# Substitutions in a nanobody against an antibiotic biosynthesis monooxygenase family protein

Target, from Cellvibrionaceae: MIHVLIERELADGMVSTYEQLLKGALRRSFVVSGFIAGEAYSDIDNPHKRILWCKWRSLEDWQRWFHSEERDSLLRQMRPMLIGNEKITVLEH

Starting nanobody binder, numbered sequentially along its chain: EVQLVESGGGLVQAGESLRLSCAASGSVSNYIRMGWYRQPPGKQREGVAAIDRRGIEGYAESVKGRFAISKANAKNTVYLQMNSLRPEDTAVYYCKVALLDEDYWGQGTQVTVSS

This is the structural model for those sequences.
Amino acid sequence: MIHVLIERELADGMVSTYEQLLKGALRRSFVVSGFIAGEAYSDIDNPHKRILWCKWRSLEDWQRWFHSEERDSLLRQMRPMLIGNEKITVLEH
Amino acid sequence: EVQLVESGGGLVQAGESLRLSCAASGSVSNYIRMGWYRQPPGKQREGVAAIDRRGIEGYAESVKGRFAISKANAKNTVYLQMNSLRPEDTAVYYCKVALLDEDYWGQGTQVTVSS
């Protein structure tokens, strides 16, 4: 079991568009091998800063998803909504 | 141990509907999702739809809007309503129960859609 934290900062006016895209992506992830769960958080003091907390069964399952064409397509849609690059932290127990 | 009993497969014409069911029994109280996968002839197994304990549904893009997954809360049973079937939906359909550390699979049921 591994945890993945993904930090993103949203461009002005992109909050609802980002939330719709992310909601769809999390639901589609239900059929992705090794995906356990995902929860989205916003920073109370900076609502444009978002954190996605995911659980994956294994590092190999996360890496397969991370390098997948489906994830790449998702990020291309998401990139105009972001300031800078996402920050990814991969954690093990 | 988890046991899965699948039913509802068959032969249908394009545009028709089928409903699959899968009843899970055994040590399933801590399942995270139940769902359906399929293996088309000569292809790799692919995900179709899944539903979690809260009733949140997820679909592959190829079936979204045509297929609907549901569950019967008290029976650990999951259903797949397949509408507007196409020849490319022809596959062996497998039920899966995902637990935290492992998956359990049904034996599969054949769905054949003729043009």
């Amino acid at each position: 079991m591994i945890h993945v934290l993904i930090e993103r900062e949203l461009a002005d006016g992109m909050v609802s568009t980002y939330e719709q895209l992310l909601k769809g992506a999390l639901r589609r992830s239900f059929v992705v091998s090794g995906f356990i769960a995902g929860e989205a958080y916003s920073d109370i003091d900076n609502p444009h800063k978002r954190i996605l907390w995911c659980k994956w069964r294994s590092l190999e399952d996360w890496q397969r998803w991370f390098h997948s064409e489906e994830r790449d397509s998702l990020l291309r849609q998401m990139r105009p909504m972001l300031i800078g690059n996402e920050k990814i932290t991969v954690l093990e127990h | 141990e988890v046991q899965l009993v699948e039913s509802g497969g068959g032969l249908v014409q394009a545009g028709e509907s089928l409903r699959l069911s899968c009843a899970a029994s055994g040590s399933v109280s801590n399942y995270i999702r139940m769902g359906w996968y399929r293996q088309p002839p000569g292809k790799q197994r692919e995900g179709v739809a899944a539903i979690d304990r809260r009733g949140i549904e997820g679909y592959a893009e190829s079936v979204k809007g045509r297929f609907a997954i549901s569950k019967a809360n008290a029976k650990n049973t999951v259903y797949l309503q397949m509408n507007s079937l196409r020849p490319e939906d022809t596959a062996v359909y497998y039920c899966k129960v995902a637990l935290l550390d492992e998956d359990y699979w049904g034996q599969g049921t054949q769905v054949t859609v003729s043009s």

Every structure and change in binding described here is computed, not measured.

## D52L and E102Y

The binder's D52, in CDR2, rests against target F30, while E102 in CDR3 grazes target R57. Do D52L and E102Y reduce affinity?

Prediction: Yes, affinity seems to fall sharply, and the model cannot place the mutant reliably. Leucine might seem a natural partner for phenylalanine, but both substitutions trade an acid for a larger side chain, which may not fit.

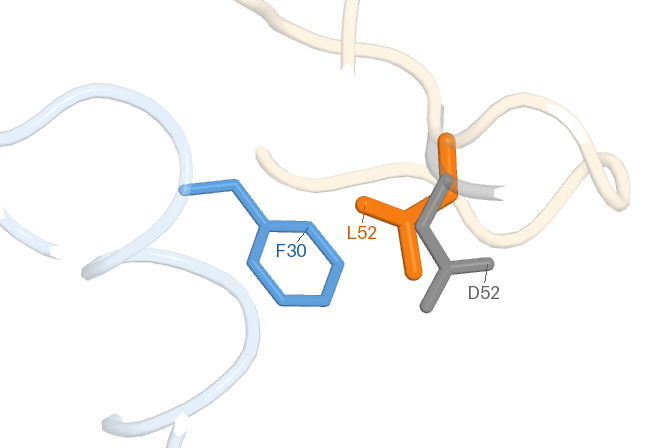
D52L beside target F30, with the old side chain gray, the new one orange and target residues blue. Throughout, dashed lines are the polar contacts of just the one model drawn; the text follows the consensus of the predictions, so the two can differ.

## D52S and A98S

Again D52 lies against target F30, and CDR3's A98 only brushes target R57. Is serine at both binder positions favourable?

Prediction: No, unfavourable. S52 still meets target F30, but S98 has no lasting contact. Keeping the aromatic contact seems insufficient, and the cost could come from either serine.

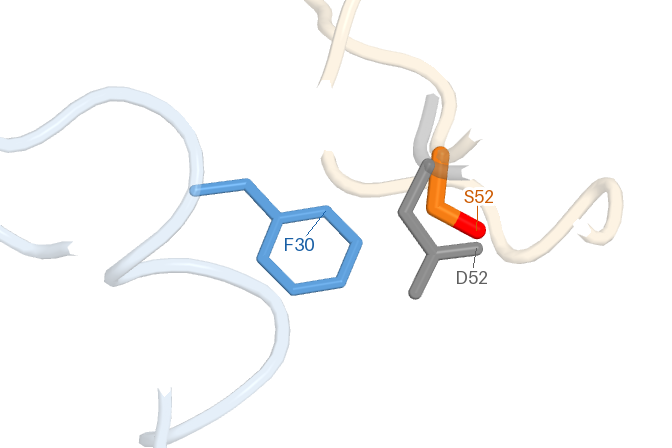
D52S beside target F30.

## R33F and L100I

R33 in CDR1 leans on target F30 and hydrogen-bonds to the target backbone at F30, F35 and I36. CDR3's L100 touches target M1 and makes a backbone hydrogen bond to target R57. How would R33F and L100I change engagement?

Prediction: They weaken it greatly, leaving no dependable pose. Phenylalanine cannot donate arginine's hydrogen bonds, a likely cause, though isoleucine's branching could also disturb CDR3.

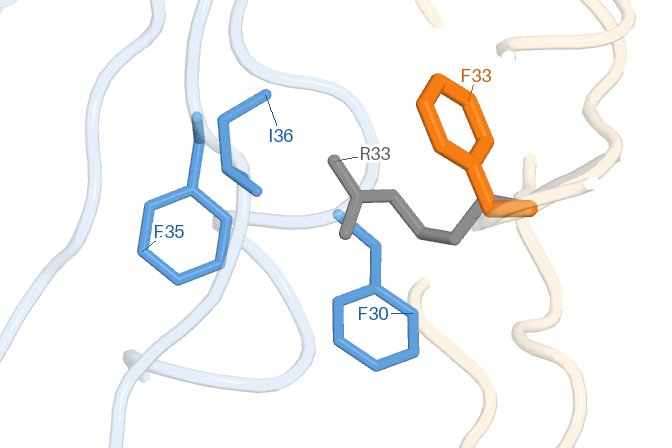
R33F, overlaid on the earlier pose, with target F30, F35 and I36.

## R33K and I56T

R33 bonds to the target backbone, while I56 in CDR2 lies against R27 and F30 of a target helix. Do R33K and I56T lower affinity?

Prediction: Yes, affinity seems to decrease, and the binding arrangement is uncertain. Lysine keeps the charge but lacks arginine's broad array of hydrogen-bond donors, and threonine offers less nonpolar surface than isoleucine. Either loss could matter.

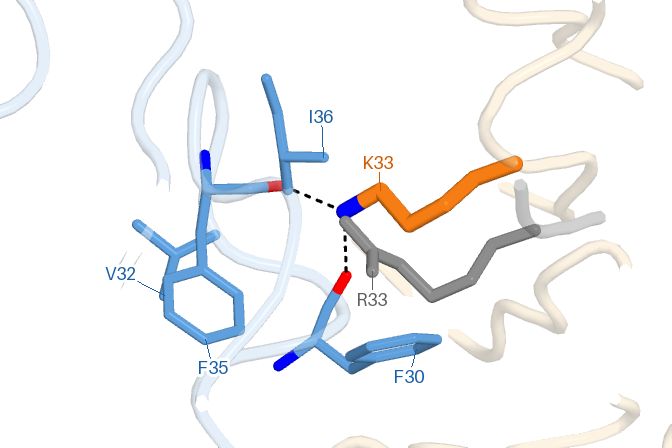
R33K with target F30, V32, F35 and I36.

## L100F and D103Q

In CDR3, L100 contacts target M1 and R57, and D103 forms a salt bridge with that same arginine. Are L100F and D103Q good for binding?

Prediction: No, strongly unfavourable, with no reliable placement. Neutral glutamine cannot preserve the salt bridge, and the phenylalanine ring may crowd its neighbours.

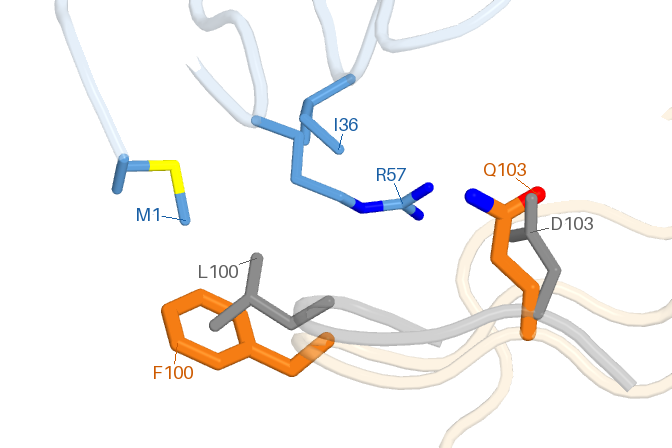
L100F and D103Q, overlaid on the earlier pose, with target M1, I36 and R57.

## A50Y and G58W

In CDR2, A50 sits against target F30, and G58 skims target R27, F30 and V31. What would A50Y and G58W do to engagement?

Prediction: They weaken it severely, and no convincing complex emerges. These tiny binder residues probably leave room for the target helix, room that two large rings would take away.

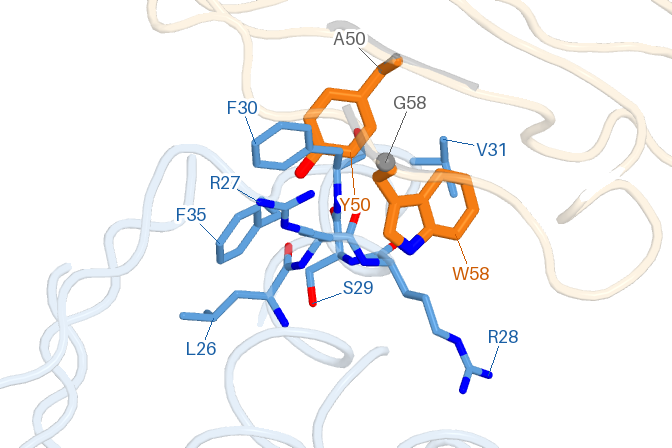
A50Y and G58W, overlaid on the earlier pose, with target L26 through V31 and F35.

## A50D and I56V

The binder's A50 and I56 both meet target F30, and I56 also reaches target R27. Do A50D and I56V cost affinity?

Prediction: Yes, affinity seems to drop steeply, and the pose is unresolved. Aspartate may be costly to bury against a phenyl ring, while valine trims the nonpolar surface nearby.

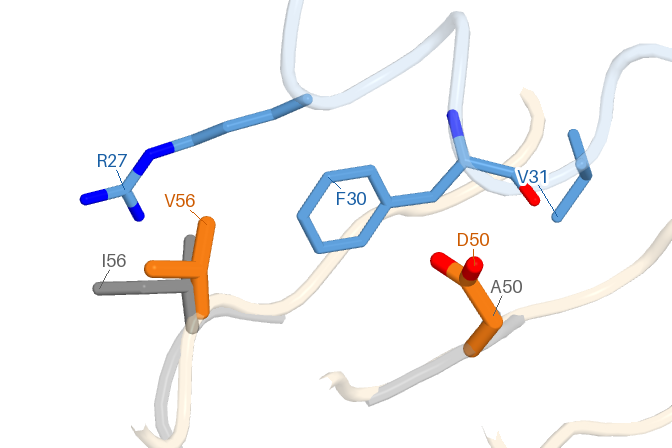
A50D and I56V, overlaid on the earlier pose, with target R27, F30 and V31.

## L100E and E102A

The binder's L100 rests on target M1 and bonds through its backbone to target R57, which E102 scarcely reaches. Are L100E and E102A favourable?

Prediction: Yes, favourable. E100 keeps both of leucine's contacts and adds a salt bridge to K55 on a target strand, while A102 remains peripheral. The pair effectively moves an acid to where it finds a partner, a plausible source of the gain. This mutant becomes the best design so far, and both substitutions carry forward.

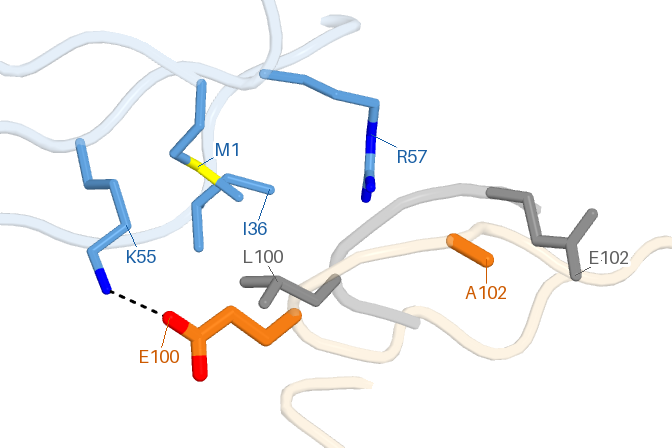
L100E and E102A with target M1, I36, K55 and R57.

## A50K and I56E

The binder's A50 and I56 present nonpolar surfaces to target F30, with I56 also beside target R27. How would A50K and I56E alter engagement?

Prediction: They weaken it greatly, and the model finds no trustworthy pose. Although glutamate could in principle pair with target R27, two charges probably suit the surroundings of the phenyl ring poorly.

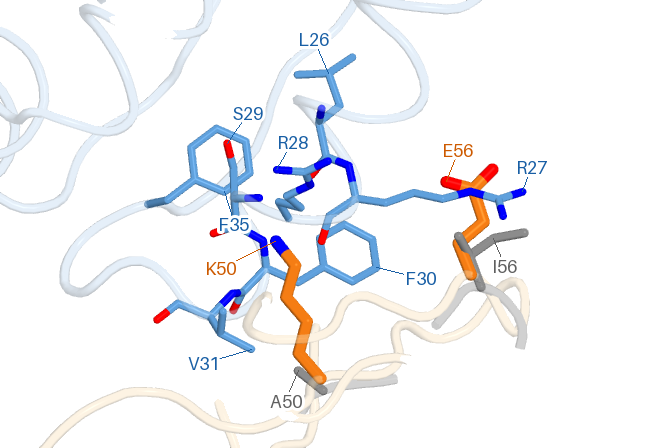
A50K and I56E, overlaid on the earlier pose, with target L26 through V31 and F35.

## R33S and L99F

R33 reaches the target backbone at F30, F35 and I36, while CDR3's L99 makes a backbone hydrogen bond to target R57. Do R33S and L99F reduce affinity?

Prediction: Yes, affinity seems far lower, with no secure placement. Serine is probably too short to replace arginine's bonds. Phenylalanine retains the backbone that L99 uses, making it the less obvious suspect.

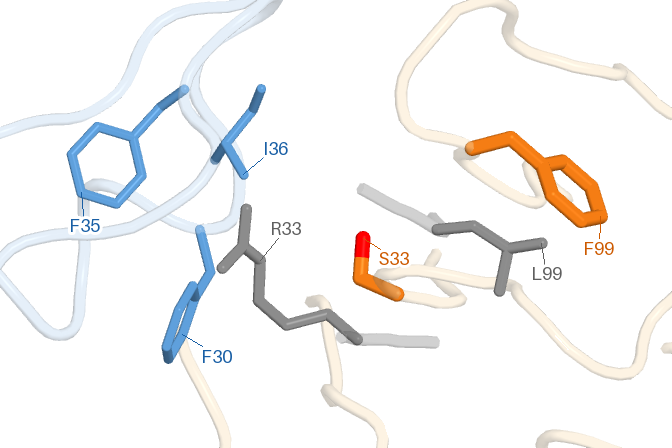
R33S, from the mutant also carrying L99F, with target F30, F35 and I36.

## I56V and G58Q

The binder's I56 lies against target R27 and F30, while G58 makes only glancing contact with that helix. Do I56V and G58Q favour binding?

Prediction: No, they are unfavourable. The pose shifts, with Q58 resting on target R27 and F30 and hydrogen-bonding to target S29 and the backbone of L26 and R27. Binder Y37 also bonds to target F30's backbone.

However, V56 has no stable contact, binder D52 leaves target F30, and binder K64 approaches the like-charged target R27. Lost packing and repulsion may outweigh the added bonds.

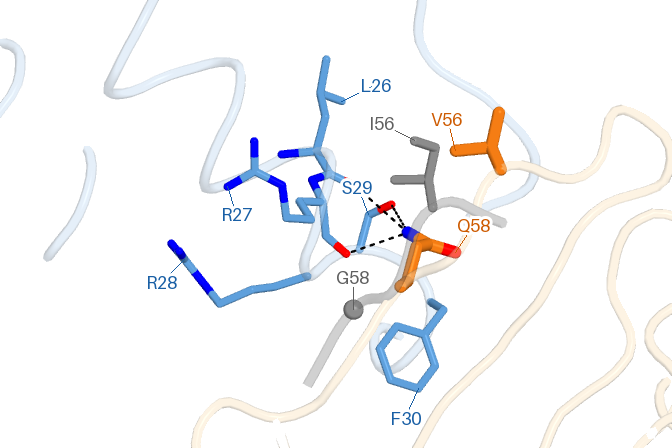
G58Q and I56V with target L26 through F30.

## I32L and D101Y

I32 in CDR1 just grazes target I36, as CDR3's D101 does target R57. How would I32L and D101Y affect engagement?

Prediction: They strengthen it. L32 stays at the margin of target I36, while Y101 settles against target M1. A ring against methionine could help, though so could a subtle adjustment of CDR1. Both substitutions enter the best design so far.

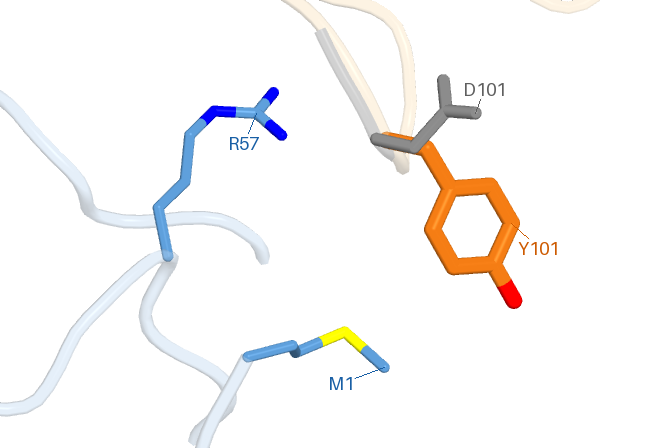
D101Y with target M1 and R57.

## R33S and A102R

R33 now touches target F30 and bonds to the backbone of target F35 and I36. Binder A102 lies at the fringe of target R57. Do R33S and A102R diminish affinity?

Prediction: Yes, affinity seems to decrease greatly, and the pose becomes unreliable. Serine again removes arginine's reach, and R102 may add repulsion near target R57.

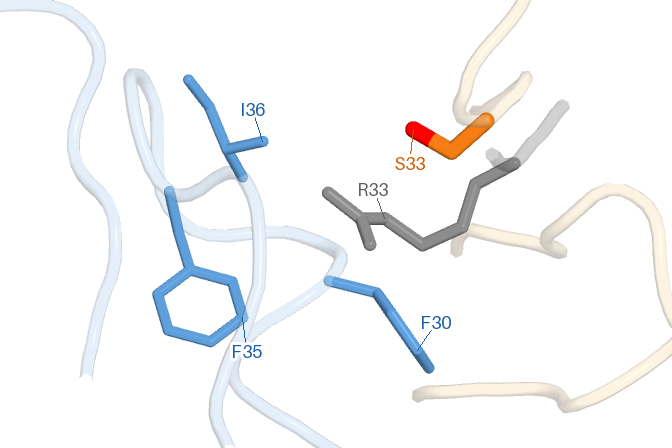
R33S with target F30, F35 and I36.

## A98V and Y101D

The binder's A98 brushes target R57, and Y101 rests on target M1. Is A98V, together with a return to aspartate through Y101D, favourable?

Prediction: Yes, favourable. V98 and D101 make only faint contact with target R57, but binder A102 gains a backbone hydrogen bond to it. Valine may help shape CDR3, or the restored acid may suit this basic patch. Either way, the tyrosine contact appears dispensable. This mutant is now the best design so far.

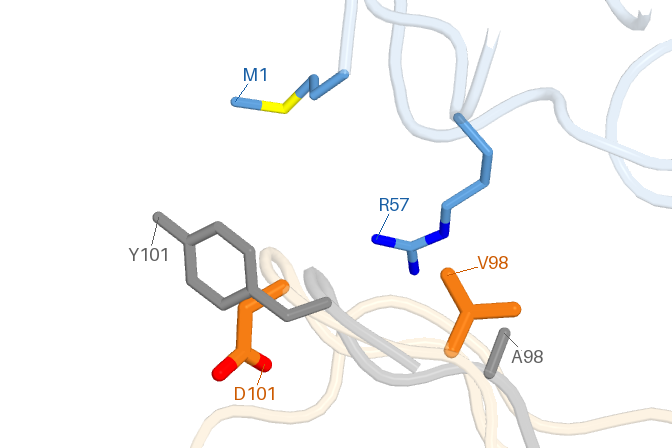
Y101D and A98V with target M1 and R57.

## D101E and A102S

The binder's D101 hardly touches target R57, while A102 bonds to it through the backbone. How would D101E and A102S change engagement?

Prediction: They leave it about unchanged. S102 keeps the backbone bond and E101 adds another to target R57, without evident benefit. These conservative substitutions seem tolerated, but neither is carried forward.

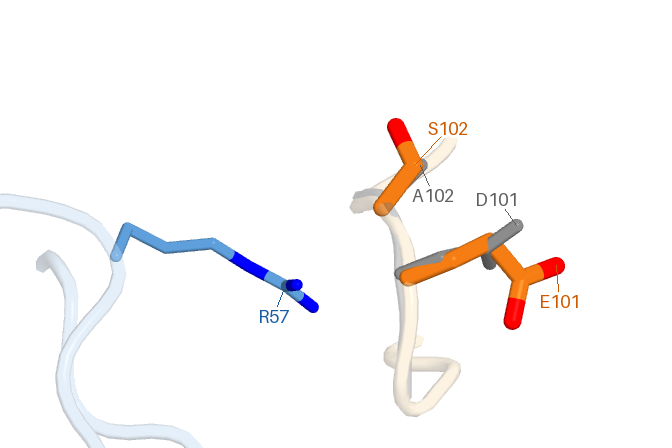
D101E and A102S with target R57.

## L99W and E100D

The binder's L99 and E100 both make backbone hydrogen bonds to target R57, and E100 pairs with target K55. Do L99W and E100D reduce affinity?

Prediction: No, affinity seems steady. Both bonds and the salt bridge persist, and binder L32 now nestles against target I36. Position 99 appears to tolerate bulk, perhaps because it binds through its backbone, and the shorter acid still reaches the lysine. The best design so far stays the same.

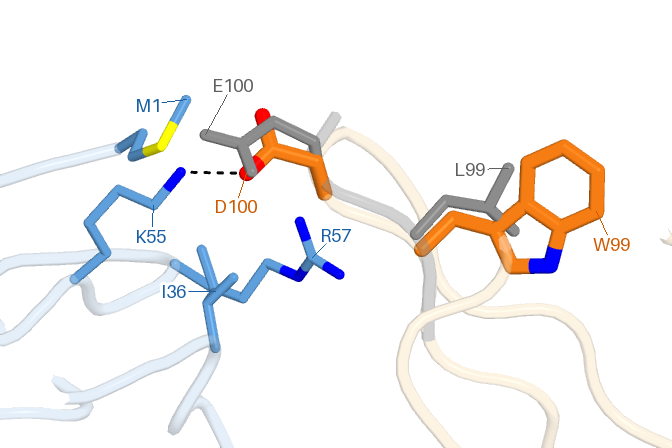
L99W and E100D with target M1, I36, K55 and R57.

## A50F and A102E

The binder's A50 meets target F30, and A102 has its backbone bond to target R57. Would A50F and A102E be favourable?

Prediction: No, very unfavourable, with no credible pose. The starting design accommodates E102, so suspicion falls mainly on a ring crowding target F30, though the glutamate now has a different CDR3 around it.

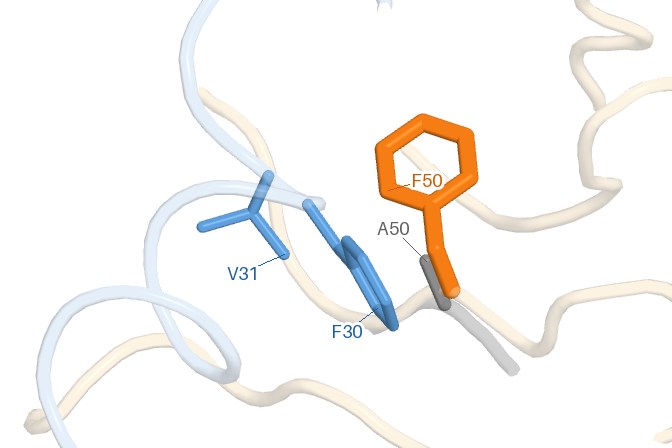
A50F with target F30 and V31.

## A50Q and A102T

Once more, binder A50 touches target F30 and A102 bonds to target R57. What would A50Q and A102T do to engagement?

Prediction: They weaken it greatly, leaving the placement in doubt. Aromatic, charged and neutral polar replacements for A50 all accompany large predicted losses. That suggests a size limit, although each comes with a second substitution.

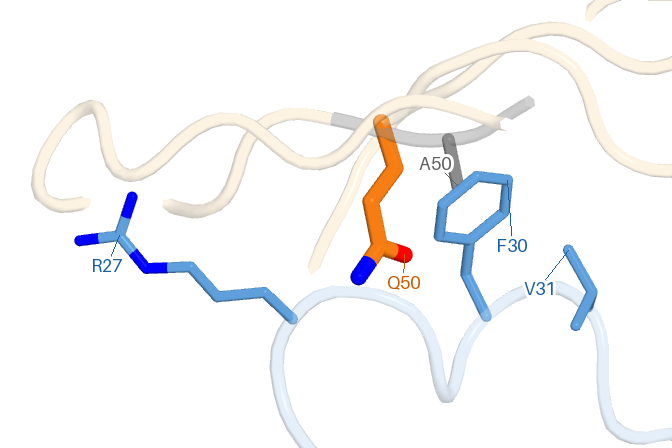
A50Q with target R27, F30 and V31.

## The overall best design

The best design is the mutant from the A98V and Y101D step, differing from the start by I32L, A98V, L100E and E102A. It is predicted to bind far better than the starting nanobody, and its modelled interface is well defined.

Final sequence: EVQLVESGGGLVQAGESLRLSCAASGSVSNYLRMGWYRQPPGKQREGVAAIDRRGIEGYAESVKGRFAISKANAKNTVYLQMNSLRPEDTAVYYCKVVLEDADYWGQGTQVTVSS

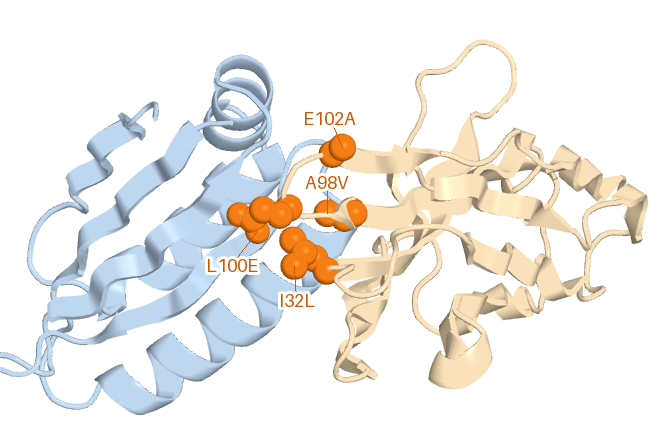
The final complex, with the target pale blue, the binder pale orange and side chains that differ from the start as orange spheres.

## What this target wants from a binder

Around target F30, the predictions favour arginine at binder position 33, lying against target F30 and F35 and bonding to the backbone of F35 and I36. They also favour keeping a small A50, D52, a nonpolar I56 and the room left by G58. Nearby, target R28 takes a backbone hydrogen bond from binder Y59 and a salt bridge from framework E61.

At target K55 and R57, the predictions favour an acidic CDR3, with glutamate or aspartate at 100 for the lysine and D103 for the arginine. Binder positions 99, 100 and 102 add backbone bonds to target R57. Alanine or serine suits 102, while 99 and 101 allow more variety. L32 and V98 accompany predicted gains without clear direct roles.

Since substitutions come in pairs, individual effects remain inferences. The predictions argue against replacing R33, enlarging binder positions 50 and 58, shortening or charging I56, removing the charge of D103, or placing a positive side chain beside target R57.